# Side-chain replacements in a nanobody against BC1872

The target is a BC1872 family protein from Paenibacillus, possibly a single domain of it: MTREEILKLEGRLLDAAVAKHVMGWTDFTPIDPDYDFTVRANGRNSNYATSPDGKRTWFPVYHREISSAWEVLNKLIQLGMEINVGFYEKWDCAIDYRGTQYDEQAETAPEAICKASLLAVLGI

The starting nanobody (VHH): EVQLVESGGGVVQPGGSLRLSCVASRITLSSNSMAWYRQTPGNQRDWLATILSGGIEFYADSVKGRFTVSRDNAKNTVYLQMNSLRPEDTALYYCRDLKRGYWGQGTLVTVSS

Here is the predicted structure of the unmutated complex.
Amino acid sequence: MTREEILKLEGRLLDAAVAKHVMGWTDFTPIDPDYDFTVRANGRNSNYATSPDGKRTWFPVYHREISSAWEVLNKLIQLGMEINVGFYEKWDCAIDYRGTQYDEQAETAPEAICKASLLAVLGI
Amino acid sequence: EVQLVESGGGVVQPGGSLRLSCVASRITLSSNSMAWYRQTPGNQRDWLATILSGGIEFYADSVKGRFTVSRDNAKNTVYLQMNSLRPEDTALYYCRDLKRGYWGQGTLVTVSS
């Protein structure tokens, strides 16, 4: 698992990675990269999992919805990370954790937050 | 044209192991997210496992702890290691590229005594 490969994650695939490794979601259905929320007639919804609270539902659109990305920031604070989010031509999320800094930039704040948080939790 | 080629299927006894391979032609798998499915006659394809770019893995409940998805970027190959095989694992196994939705031709796994 390399930093470069993780940083290529986009969209719902990035959301699935954040849901699993940062936010503690479990028991995933198939990940569908084409839709935020998939409803199937046979009851086999894609992008579905068990939340940390034990509820089965679609995992949030962390990479795009600022309210969902805010939940990611709160989780990182609970994990003892120090965080700075700013805008300097692009959105930047800088995380200090256990003596290491994890910085990522993106076109939007939710994307920067998702990528930086994933790298920090994975330690890469 | 892009093709995904599965291999490694065969006949194995219950409790046995197999490793399936999925090799892509004309695309580089290192930046792709890939999935494994299986299908029995008369049924829809069932999802088994997904490996994202970067190597993050997801599994269906039916195979957790028995199956492991992995990749080898140097060989442009994705693997499915299947352990503790059961007769109900008998199926045609497919890999799928999630970016474009390509499917392979399938490789047959038969688990019987």

The site combines a helical face, including target E5, I6, K8, L9, L13, A16, A17, K20 and H21, with loop residues including target D27 to D34. Nanobody CDR2 covers the helical face, while framework W47 rests on target T29 and P30.

All structures and binding outcomes here come from computation, and none has been measured. Numbering runs sequentially along each chain, without an antibody numbering scheme, and residues belong to the nanobody unless labelled as the target's. Each variant is made from the running best, initially the starting design, and compared with it.

## L52->R + F58->G

Q: What follows from L52->R + F58->G in CDR2?

A: The variant is expected to be a much weaker binder, and has no reliable pose. L52 originally lies against target L9, L13 and A17, and F58 against target A16, K20 and F28. Putting a charge in a hydrophobic patch or removing the ring could each be responsible.

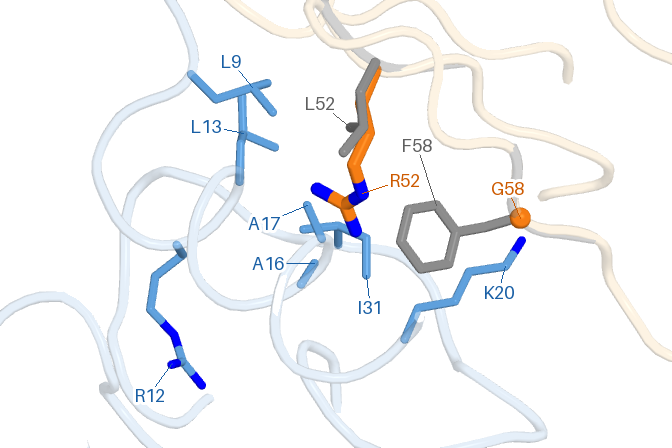
L52->R + F58->G overlaid on the earlier pose near target L9, L13 and K20, with old side chains gray, new ones orange and target residues blue. In every panel, a dashed line is a polar contact in that particular model; a bond that most other predictions lack is treated as absent in the text.

## G55->S + L98->F

Q: How does G55->S in CDR2 + L98->F in CDR3 fare?

A: A much weaker binder is expected, with no dependable placement. G55 only grazes target M1, and L98 target P33. Such light contacts do not explain the loss, though added bulk might disturb either loop.

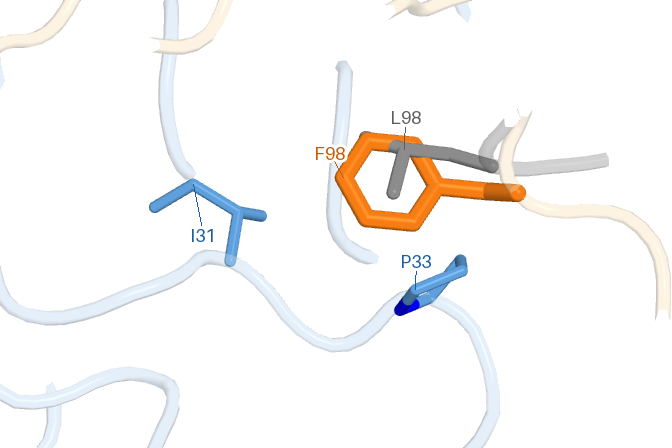
L98->F overlaid on the earlier pose beside target I31 and P33.

## G54->P + F58->R

Q: What does G54->P + F58->R do in CDR2?

A: It is expected to give a much weaker binder, whose position is uncertain. G54 skims target M1, T2, E5 and I6. Proline restricts the backbone there, while arginine trades the packing ring of F58 for a positive charge near target K20. Either could hurt.

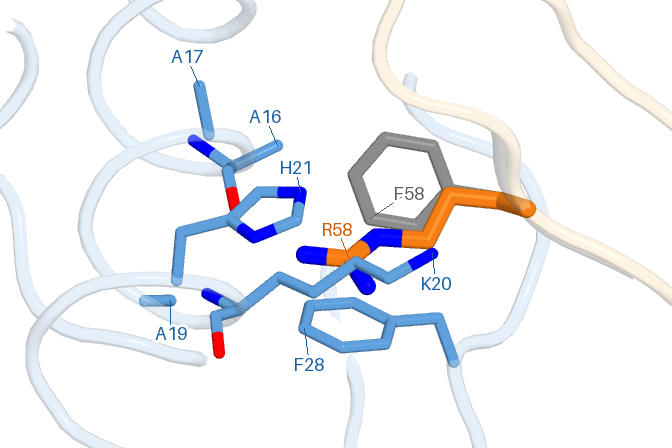
F58->R overlaid on the earlier pose near target A16, K20 and F28.

## R100->Y

Q: What is the effect of R100->Y in CDR3?

A: This variant is expected to be a stronger binder and becomes the running best. Neither side chain keeps a steady hold on the target. Elsewhere, S30 now packs against target E5, and framework R71 forms a salt bridge with it. The benefit appears indirect, and the contacts do not show how it arises.

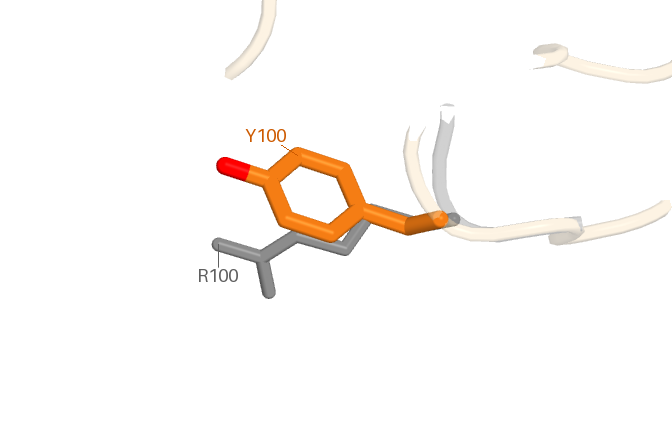
R100->Y, with no target residue close enough to draw.

## G54->R + F58->M

Q: With Y100 carried forward, how does G54->R + F58->M compare?

A: It is expected to be a much weaker binder, and no convincing pose emerges. Arginine may crowd the spot where G54 brushes target M1, E5 and I6. Methionine may fit poorly where F58 meets target A16, K20, F28 and now I31.

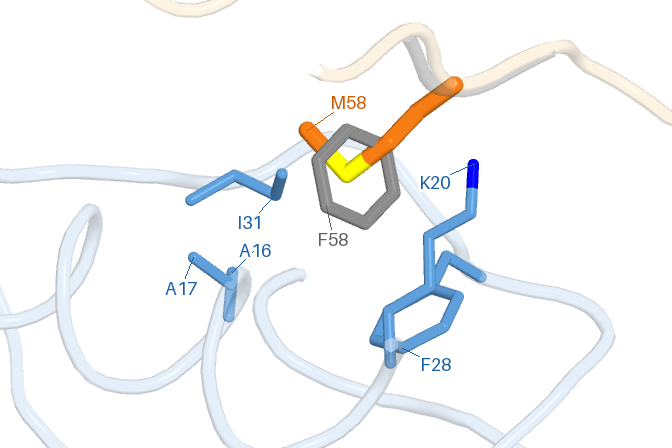
F58->M overlaid on the earlier pose near target K20, F28 and I31.

## G54->I + F58->R

Q: What about G54->I + F58->R?

A: Again a much weaker binder is expected, without a settled pose. Branched isoleucine may need more room than glycine has beside target I6, and arginine may suit the largely hydrophobic surroundings of F58 badly. The two effects cannot be separated.

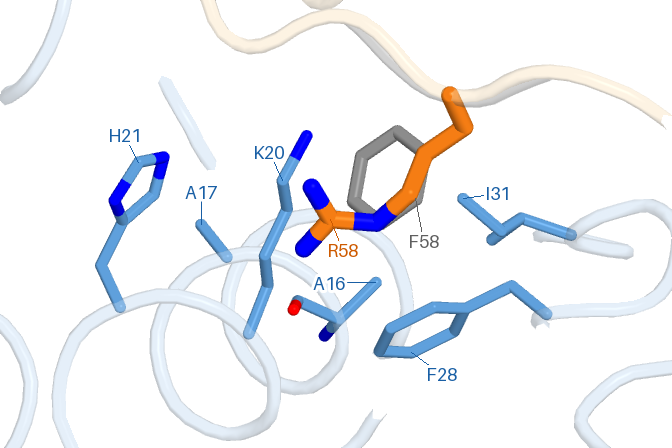
F58->R overlaid on the earlier pose near target A16, K20 and F28.

## S31->D + E57->D

Q: What comes of S31->D in CDR1 + E57->D in CDR2?

A: The variant is expected to be about as strong a binder as the running best, and is not kept. Where S31 only grazes target K8, D31 packs against it and forms a salt bridge. D57 retains the backbone hydrogen bond to target K20 and adds a salt bridge. However, S30 loses contact with target E5. That loss, or the cost of stripping water from charged groups, may offset the new pairs.

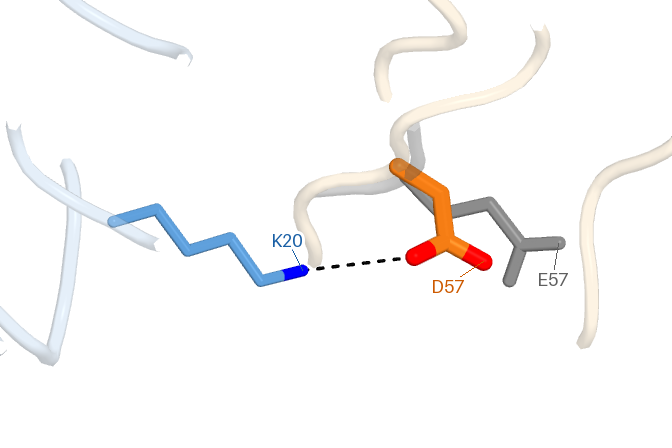
E57->D beside target K20.

## E57->Y

Q: How does E57->Y fare alone?

A: Expect a much weaker binder, with no trustworthy pose. E57 bonds to target K20 through its backbone, which tyrosine could also do in principle. The ring may be too bulky, or the negative charge near that lysine may matter.

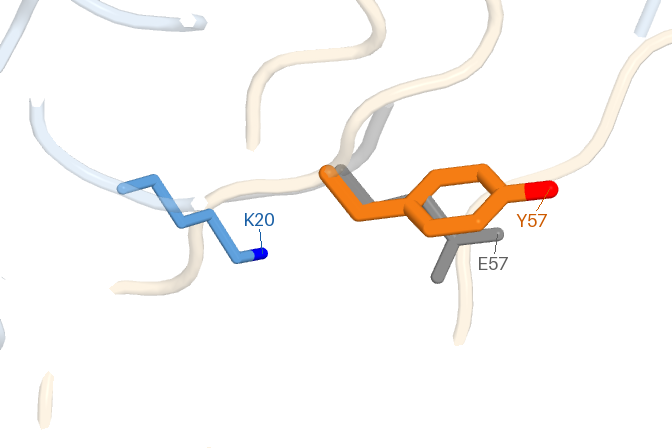
E57->Y overlaid on the earlier pose beside target K20.

## S30->K

Q: What does S30->K do in CDR1?

A: It is expected to make a much weaker binder. K30 packs against target E5 as serine does, but forms no salt bridge, and the one between R71 and target E5 disappears. The added lysine may disrupt that existing pair without replacing it.

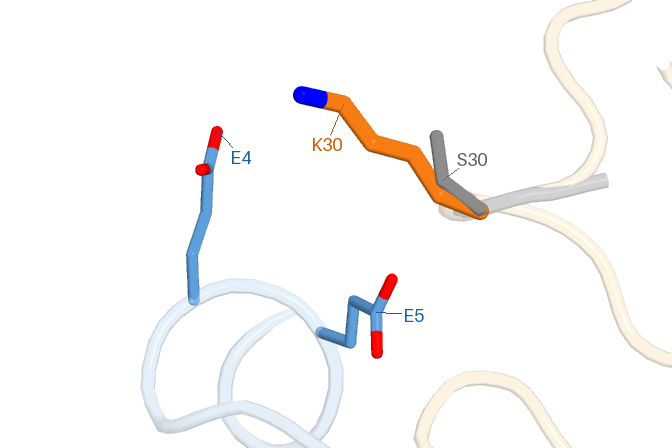
S30->K beside target E4 and E5.

## S53->Y + I56->Y

Q: How does CDR2 respond to S53->Y + I56->Y?

A: The variant is expected to be a much weaker binder and cannot be placed with confidence. S53 hydrogen-bonds to the backbone of target E5, while I56 nestles against target I6, A17 and H21. Either large ring may overfill its space.

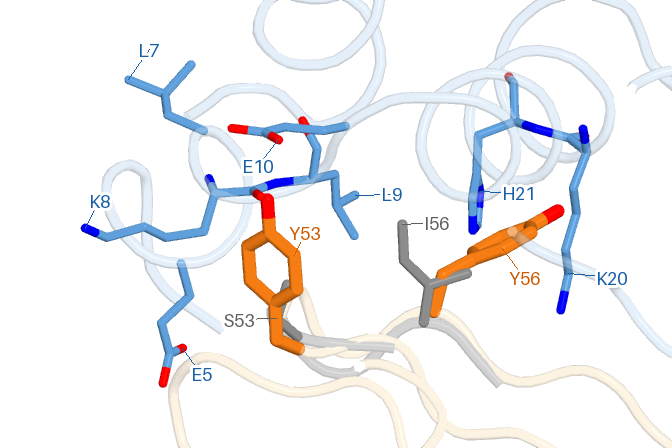
S53->Y + I56->Y overlaid on the earlier pose near target E5, L9 and H21.

## S30->R + G54->L

Q: What results from S30->R + G54->L?

A: A much weaker binder is expected, and its pose is unresolved. Both replacements enlarge small residues next to target E5. Arginine may repeat the trouble seen with K30, and leucine may crowd target I6, but neither is isolated here.

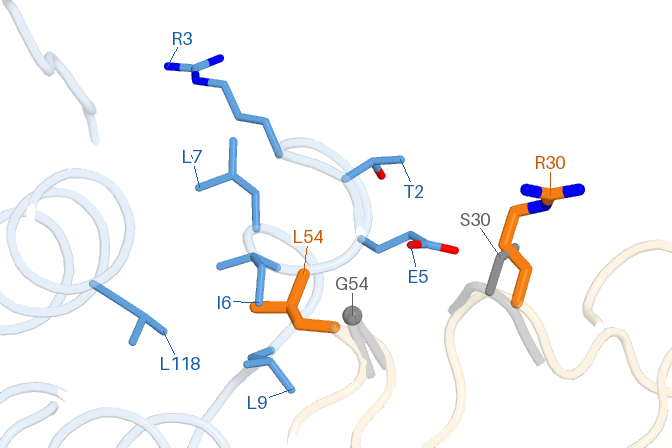
S30->R + G54->L overlaid on the earlier pose near target E5, I6 and L9.

## I56->R

Q: What happens with I56->R alone?

A: It is expected to be a much weaker binder, lacking a reliable pose. Isoleucine offers compact, nonpolar packing to target I6, A17 and H21. A long, charged side chain is probably hard to accommodate there.

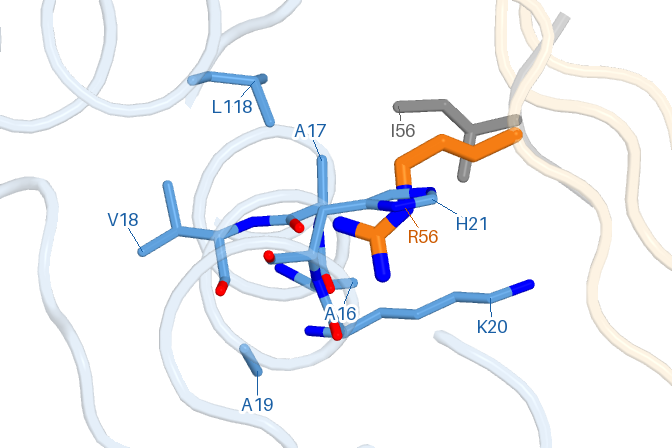
I56->R overlaid on the earlier pose near target A17, H21 and L118.

## G54->A + E57->L

Q: How does G54->A + E57->L compare?

A: This variant is expected to be a weaker binder. A54 packs against target E5, I6 and L9, more closely than glycine, and L57 keeps the backbone bond to target K20. S31 gains a hydrogen bond to target K8 and I56 reaches target M1, but S53 loses its bond to the backbone of target E5. A shifted loop or the missing charge at 57 might outweigh the extra contacts.

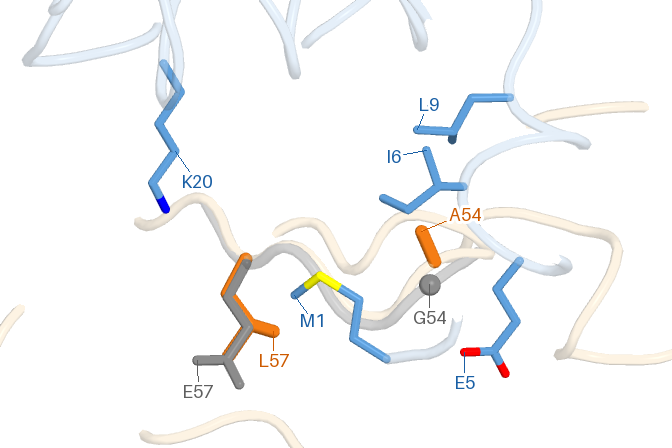
G54->A + E57->L beside target E5, I6, L9 and K20.

## F58->M

Q: What does F58->M do by itself?

A: It is expected to yield a much weaker binder, with no credible placement. Methionine is hydrophobic too, so the flat, rigid ring of phenylalanine probably matters against target A16, K20, F28 and I31. This replacement could account for the G54->R + F58->M outcome on its own.

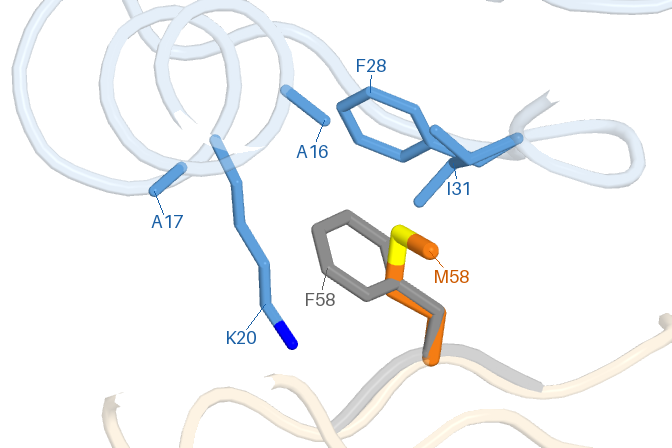
F58->M overlaid on the earlier pose near target A16, F28 and I31.

## S31->D + S53->V

Q: What follows from S31->D + S53->V?

A: A stronger binder is expected, and both replacements join Y100 in the running best. D31 turns a glancing contact with target K8 into a salt bridge. V53 gives up serine's hydrogen bond to the backbone of target E5 and packs against target K8 and L9, while S30 leaves target E5. Compact nonpolar packing plausibly complements the charge pair, but neither replacement is tested alone.

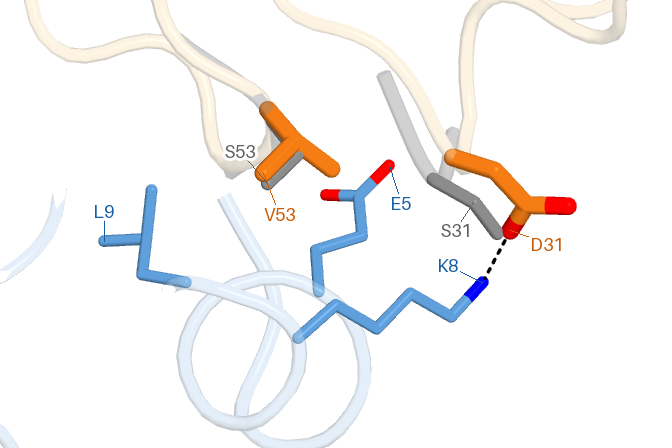
S31->D + S53->V beside target E5, K8 and L9.

## G101->K

Q: What is the effect of G101->K in CDR3?

A: The variant is expected to be a stronger binder and becomes the running best. Glycine makes no lasting target contact, whereas lysine forms salt bridges with target D32 and D34. S30 also gains a backbone hydrogen bond to target K8. Reaching the acidic loop with a positive charge likely explains the gain.

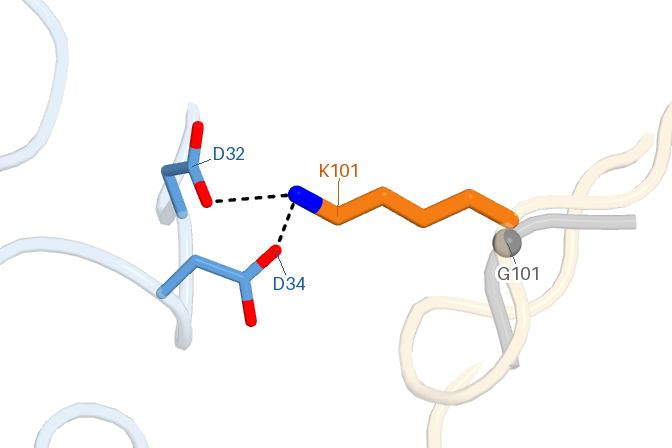
G101->K beside target D32 and D34.

## The resulting design

The overall best carries S31->D + S53->V + R100->Y + G101->K: EVQLVESGGGVVQPGGSLRLSCVASRITLSDNSMAWYRQTPGNQRDWLATILVGGIEFYADSVKGRFTVSRDNAKNTVYLQMNSLRPEDTALYYCRDLKYKYWGQGTLVTVSS

Its interface is confidently predicted, and it is expected to be a much stronger binder than the starting design.

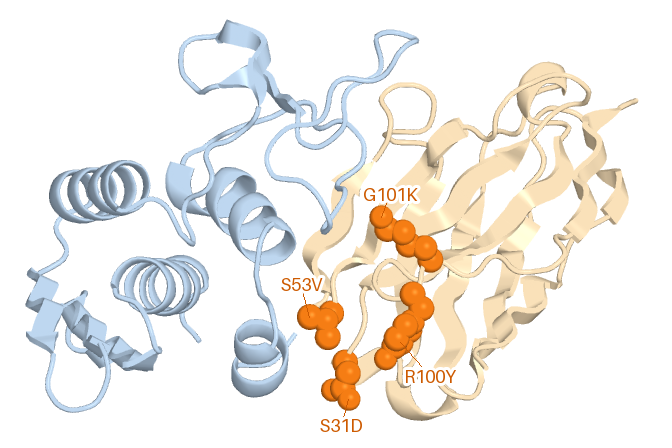
The final complex, with the target pale blue, the nanobody pale orange and the changed side chains as orange spheres.

## What this target wants from a binder

The predictions favor a hydrophobic CDR2 core on the helical face: aromatic F58, with aliphatic L52, V53 and I56. Single replacements support F58 and I56 directly, while the evidence for L52 and V53 comes from pairs.

Around that core, they favor matched charges: D31 for target K8, K101 for target D32 and D34, and an acidic residue at 57 near target K20. Y100 is favored despite making no steady contact. The framework also contributes in the final model, although it is never varied: W47 packs on the target loop, and D46, K64 and R71 pair with target R44, D27 and E5, respectively.

The predictions disfavor losing the ring at 58, arginine at 56, tyrosine at 57 and a long basic side chain at 30. Keeping glycine at 54 and 55 is the cautious choice, though both are only replaced alongside other positions. Extra contacts alone do not ensure a stronger predicted binder, especially when existing ones are lost.